Client: What stands out at this site on the carrier domain-containing protein from Rhodobacterales?

Consultant: A glutamate in a target loop, beside a hydrophobic patch. Bear in mind that the structures here are computed, and every verdict on binding is a prediction from a modelled interface, not a measurement.

Client: Here is the target: MTPDNRIAELKKQTAEMLEISESDLEKVNMSDITGYDSMGKINVSLIIEELFEYEIDFDTLDSAEKFSDICNIIVAKG

And the starting nanobody: DVQLQASGGGSVQAGGSLRLSCVASQNISSFIYMGWYRQVPGSQRERVALIHDDNTEYAGSVEGRFTISRDNAKNSIYLQMNNLKPEDSAVYYCRANLSSSYWGQGTQVTVSS

Computed backbone of the complex, before any changes:
């Protein structure tokens, strides 16, 4: 799976897990998503690990305001 | 340096039960989460169960049959596996996550029909 396809899959699976649309996921602050609590963050980190073989730590994940910030962190590691 | 010791595997007939244990070398309340994974030779490890505080999650294939639990006083997590099926046969690994993950040695579970 190409890097662009893995980012698209991350968005799809994250939106499904948080029970919001992909459009909303791109627009809102992560802190405003009800499902993005401590367990939601663990689940996002597990999706990232599955798709990118990258174990993101929670301090790094918490620094991201928007979903796009998470994607940028992943791309910067690659 | 965190060490995890998994045990409790064995052979059982389909429909049987097993209880896996995983003992950590440090206080398990310090981990963000712990969990159980399993692996069949030639495949990737599959997440089976995960525990974070009082929240638990399970793979769909084991939902309702497996229960993860935690005992902070014993620095241990457990996996109670009921109504075992041949497809549950695998090496089971425990995992603890903090800033990075620590993995135990595997324990073999074999379920015969």
């Amino acid at each position: 799976m190409t890097p662009d396809n893995r980012i698209a899959e991350l968005k799809k699976q994250t939106a499904e897990m948080l029970e919001i649309s992909e459009s909303d996921l791109e627009k809102v602050n992560m802190s405003d998503i009800t499902g993005y609590d401590s367990m939601g963050k663990i689940n996002v980190s597990l999706i990232i690990e599955e798709l990118f073989e990258y174990e993101i730590d929670f301090d790094t994940l918490d620094s991201a305001e928007k979903f796009s910030d998470i994607c940028n962190i992943i791309v910067a590691k690659g | 340096d965190v060490q995890l010791q998994a045990s409790g595997g064995g052979s059982v007939q389909a429909g049987g039960s097993l209880r896996l244990s995983c003992v950590a070398s440090q206080n398990i309340s310090s981990f963000i989460y712990m969990g159980w994974y399993r692996q069949v030779p030639g495949s990737q490890r599959e997440r089976v169960a995960l525990i974070h505080d009082d929240n638990t999650e399970y793979a769909g294939s084991v939902e309702g049959r497996f229960t993860i639990s935690r005992d902070n006083a014993k620095n241990s997590i457990y996996l109670q596996m009921n109504n075992l099926k041949p497809e549950d046969s695998a090496v089971y690994y425990c995992r603890a996550n903090l800033s990075s993950s620590y993995w135990g040695q595997g324990t073999q579970v074999t379920v015969s029909s």

Consultant: Numbering sequentially along each chain, with no antibody scheme, that glutamate is the target's E55. Its loop continues through I56 and D57, while helices supply S38, M39, I42, N43, L46, E49 and F58.

Client: The first trial is E57Q in the binder's CDR2. E57 packs against target M39 and hydrogen-bonds to N43. What happens?

Consultant: It is predicted to strengthen binding and becomes the current lead. Q57 keeps the M39 contact but loses the hydrogen bond. Shedding a negative charge may help against this acidic target.

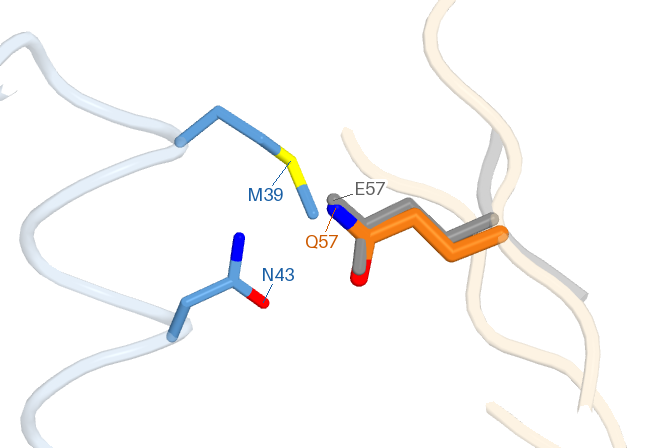
E57Q near target M39 and N43, with the old side chain gray, the new one orange and target residues blue. In every panel, a dashed line is a polar contact in that particular model; the text goes by what most predictions agree on, which may be fewer bonds.

Client: What about R95P? This CDR3 arginine forms salt bridges with target E49 and E55.

Consultant: The modelled interaction gets much weaker, and no reliable pose emerges. Proline cannot make those bridges and may also distort the base of the loop.

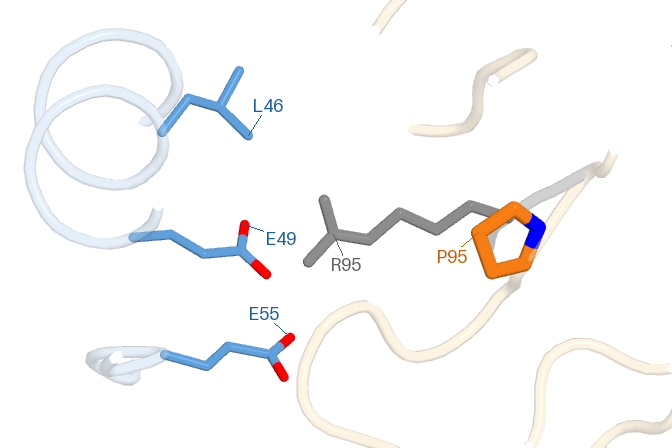
R95P laid onto the earlier design's pose, with target L46, E49 and E55.

Client: Next is S29L+N97R+S100T. S29 in CDR1 has no steady contact. In CDR3, N97 hydrogen-bonds to target E55 and S100 grazes it.

Consultant: Together they are predicted to strengthen binding, so all three enter the current lead. R97 lies against target E55 and F58 and hydrogen-bonds to the I56 backbone, T100 hydrogen-bonds to E55, and L29 makes no lasting contact. Binder Q57 gains a bond to N43, while Y33 loses touch with F58 and L50 with I42. The CDR3 contacts are a plausible cause, but this trial cannot divide the credit.

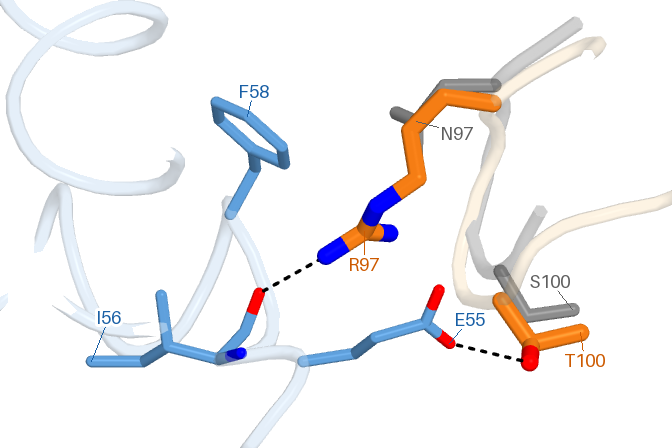
N97R and S100T with target E55, I56 and F58.

Client: And S30D, at a CDR1 position with no steady target contact?

Consultant: Predicted binding is essentially unchanged, and the current lead stays. D30 does not engage the target either, which probably explains it.

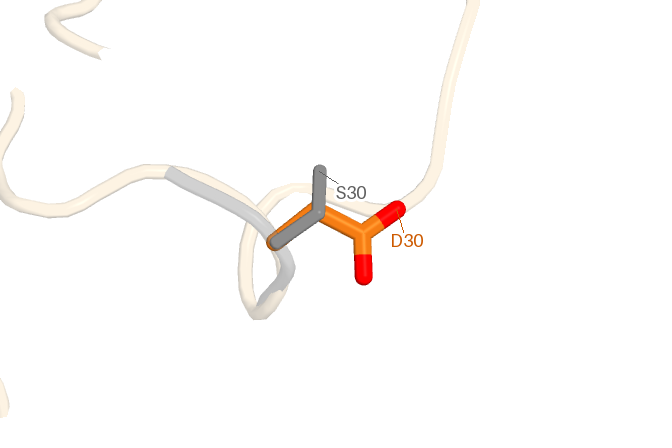
S30D, with no target residue close enough to be drawn.

Client: Consider Y33T+N55P+R97K. Y33 in CDR1 rests on target I42, N55 in CDR2 on M39, and R97 contacts E55, I56 and F58.

Consultant: That is predicted to weaken binding sharply, with no trustworthy pose. Losing the ring, constraining CDR2 with proline or replacing the guanidinium group could each be responsible.

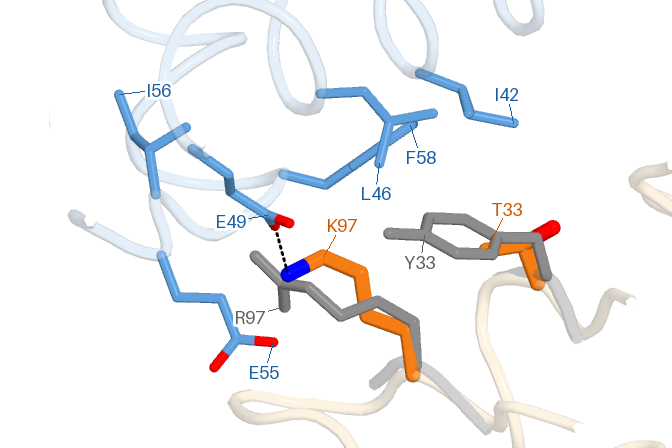
R97K and Y33T with target I42, L46, E49, E55, I56 and F58.

Client: What does Y33F do, given that the tyrosine packs against target I42?

Consultant: The modelled interaction gets stronger, making this the current lead. F33 reaches both I42 and L46, although binder Q57 loses its bond to N43. Without the hydroxyl, the ring presumably suits these aliphatic side chains better.

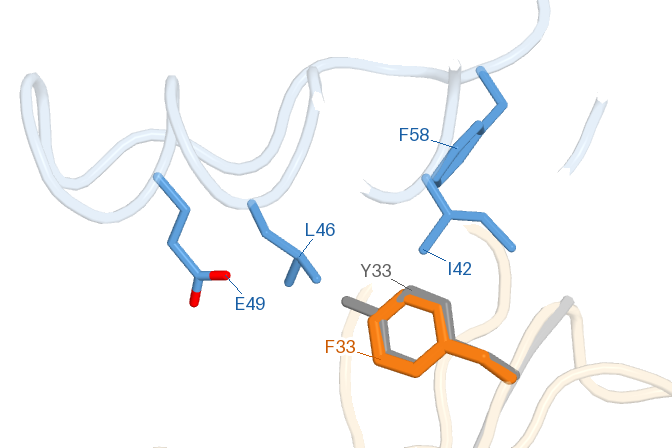
Y33F with target I42, L46, E49 and F58.

Client: Now S101G in CDR3. The serine hydrogen-bonds to target E55 through both backbone and side chain.

Consultant: Expect much weaker binding. G101 only brushes E55. Glycine has no hydroxyl, and its flexibility may explain why the backbone bond goes too.

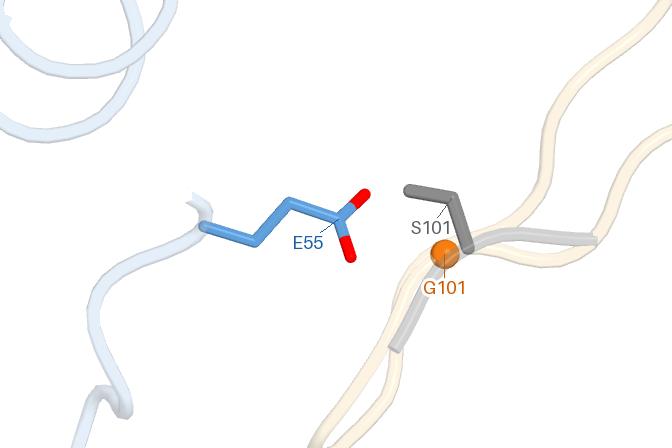
S101G with target E55.

Client: How about S30D+F33Y+N55R? S30 has no steady contact, F33 sits on target I42 and L46, and N55 now just skims M39.

Consultant: The modelled interaction stays about level, so the current lead is kept. R55 forms a salt bridge with target D37, hydrogen-bonds to S38 and packs against M39. Binder L50, H52 and Q57 gain contacts too, but Y33 loses L46 and D30 stays uninvolved. Gains around CDR2 may offset the less suitable tyrosine.

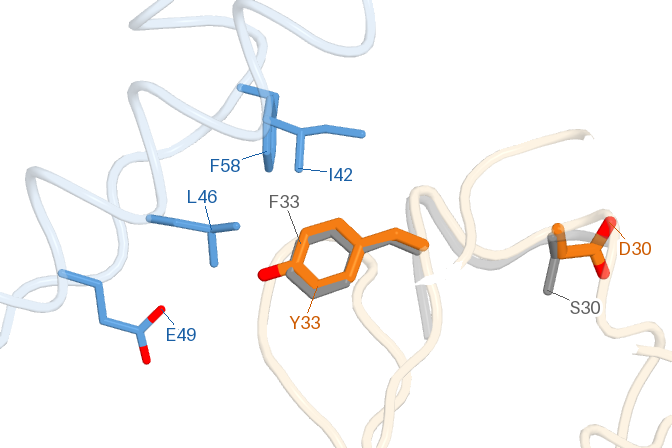
F33Y and S30D with target I42, L46, E49 and F58.

Client: Take I32V+Q57E+R95G. I32 in CDR1 packs against target I42 and F58, Q57 against M39, and R95 bridges E49 and E55.

Consultant: Predicted binding falls steeply, and the complex has no dependable pose. The set shortens a hydrophobic side chain, restores a negative charge and removes the bridging arginine. Any or all could contribute.

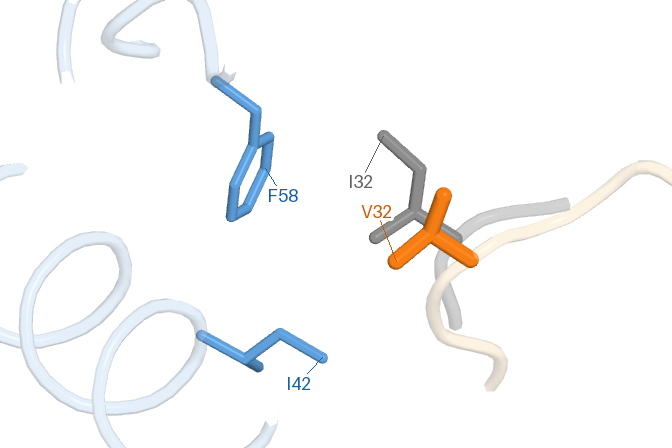
I32V laid onto the earlier design's pose, with target I42 and F58.

Client: R95K keeps the positive charge that pairs with target E49 and E55. How does it fare?

Consultant: It is predicted to weaken binding. K95 bridges only to E49, and binder R97 stops packing against E55, though L50 picks up M39. Arginine's broad guanidinium group seems able to span both glutamates where lysine's amine cannot.

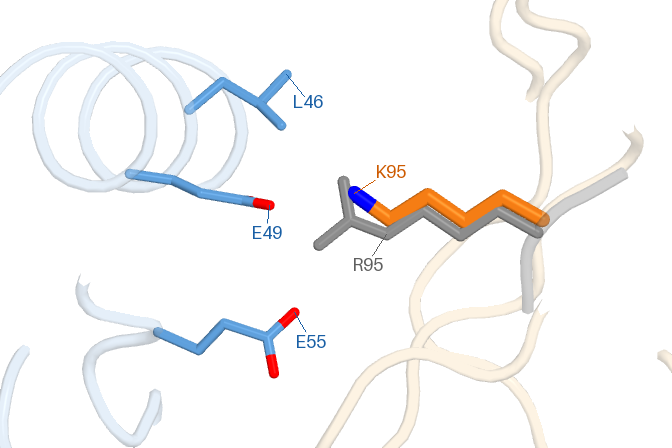
R95K with target L46, E49 and E55.

Client: And R97N, returning to the starting residue? R97 lies on target E55 and F58 and bonds to the I56 backbone.

Consultant: The modelled interaction gets far weaker. N97 hydrogen-bonds to E55 and binder Q57 regains N43, but position 97 loses its packing and the I56 bond. This suggests the arginine contributed to the earlier triple substitution's predicted gain.

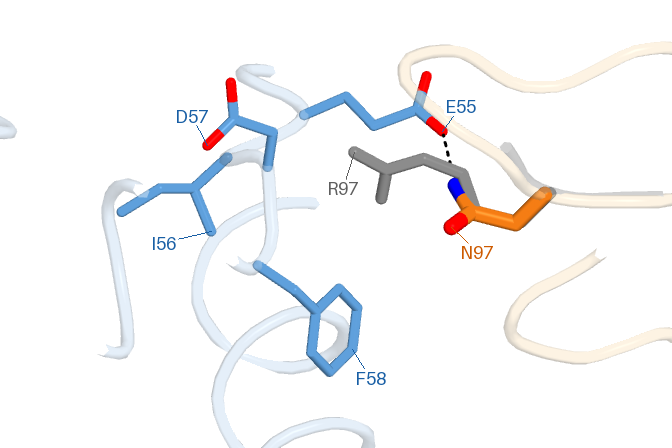
R97N with target E55, I56, D57 and F58.

Client: What of F33Y+N55S+R95Y? F33 contacts target I42 and L46, N55 grazes M39, and R95 pairs with E49 and E55.

Consultant: The combination is predicted to weaken binding greatly. Y95 finds no stable contact, Y33 loses L46, S55 still only grazes M39, and binder S101 loses its backbone bond to E55. Extra contacts from L50, H52 and Q57 do not compensate. I suspect the missing salt bridges most, though they are not isolated here.

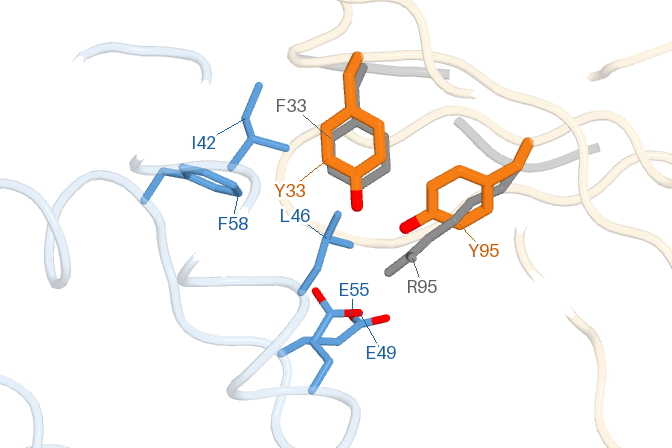
F33Y and R95Y with target I42, L46, E49, E55 and F58.

Client: Then N55R+Q57L+R97H? N55 skims target M39, Q57 packs against it, and R97 engages E55, I56 and F58.

Consultant: Modelled binding is much weaker. R55 bridges to target D37 and packs against M39, and binder L50 and H52 add contacts, but L57 leaves M39 and merely brushes N43 and L46. H97 hydrogen-bonds to E55 and packs against it and F58, yet misses the I56 backbone. That loss, histidine's usual lack of charge or the change at 57 could explain it.

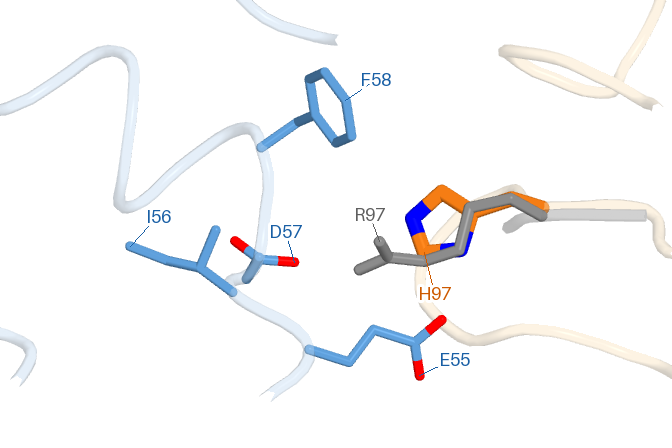
R97H with target E55, I56, D57 and F58.

Client: What happens with I32F, where the isoleucine touches target I42 and F58?

Consultant: It is predicted to weaken binding substantially. F32 keeps F58 but loses I42. A flat, bulky ring probably fits between them less well than a branched chain.

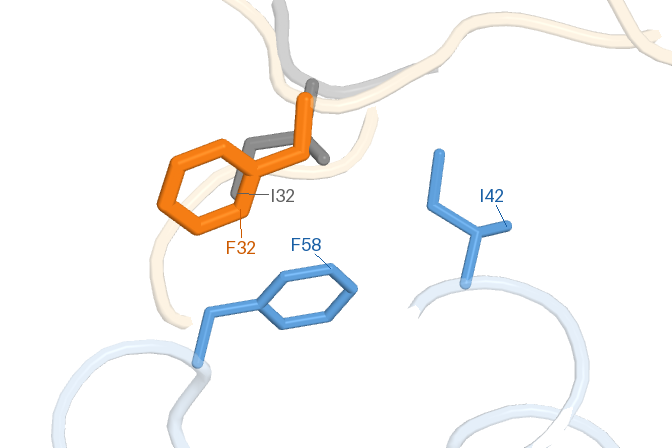
I32F with target I42 and F58.

Client: And R97L, replacing the arginine that contacts target E55, F58 and the I56 backbone?

Consultant: The modelled interaction gets considerably weaker. L97 hardly reaches E55 or F58, and new hydrogen bonds from binder Q44 to target E53 and Q57 to N43 do not rescue it. The position appears to need length and a hydrogen-bonding, positive tip.

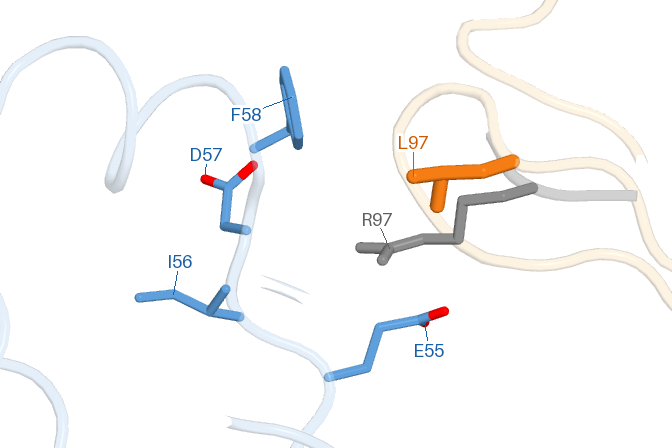
R97L with target E55, I56, D57 and F58.

Client: How does I32L+Q57H+R95Y turn out? I32 contacts target I42 and F58, Q57 contacts M39, and R95 bridges E49 and E55.

Consultant: Binding is predicted to be far weaker, with no convincing pose. Losing R95 fits the earlier pattern, but L32 and H57 cannot be judged separately.

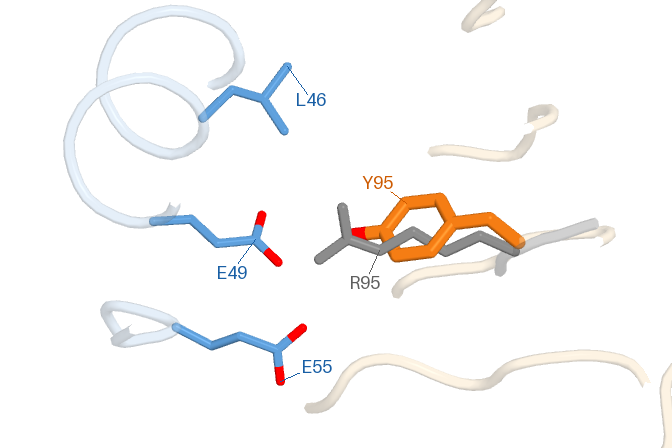
R95Y laid onto the earlier design's pose, with target L46, E49 and E55.

Client: What about R95K+T100V+S101T? R95 pairs with target E49 and E55, while T100 and S101 hydrogen-bond to E55.

Consultant: The modelled interaction weakens markedly, more than with R95K alone. K95 bridges only to E49, V100 scarcely contacts E55, and binder R97 no longer packs against it. T101 preserves the serine's bonds, so losing the hydroxyl at 100 is the likelier added cost, though that is not isolated.

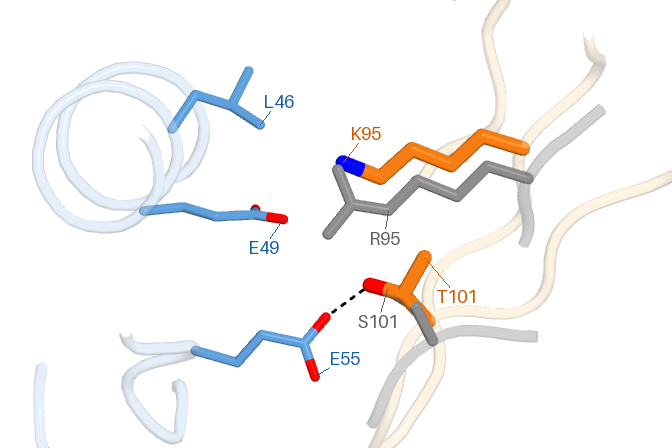
R95K and S101T with target L46, E49 and E55.

Client: Which design comes out best overall?

Consultant: The current lead, S29L+Y33F+E57Q+N97R+S100T. It has a confidently modelled interface and is predicted to bind far more strongly than the starting nanobody.

Its sequence is: DVQLQASGGGSVQAGGSLRLSCVASQNILSFIFMGWYRQVPGSQRERVALIHDDNTQYAGSVEGRFTISRDNAKNSIYLQMNNLKPEDSAVYYCRARLSTSYWGQGTQVTVSS

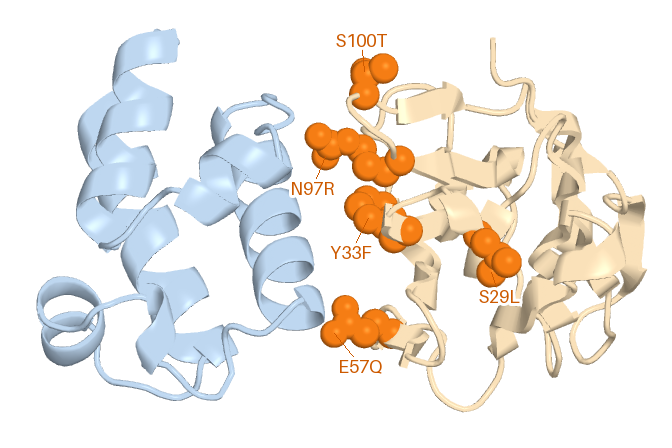
The whole final complex, with the target pale blue, the binder pale orange and side chains that differ from the start as orange spheres.

Client: So what does this target want from a binder?

Consultant: The predictions favor a CDR3 that surrounds target E55 with positive charge and hydrogen-bond donors. That means R95 spanning E49 and E55, R97 lying along E55 and F58 to reach the I56 backbone, and small hydroxyl side chains at 100 and 101.

For the hydrophobic patch, they favor branched I32 against target I42 and F58, and F33 against I42 and L46. Neutral Q57 is preferred to glutamate beside M39. Framework R47 on target L46 and H52 on S38, M39 and I42 complete the interface, though neither is varied. Binder positions 29 and 30 make no steady contact.

The predictions argue against replacing either CDR3 arginine, even with lysine at 95, and against phenylalanine at 32, tyrosine at 33 or glycine at 101. Extra contacts elsewhere do not make up for loosening the modelled hold on the E55 loop.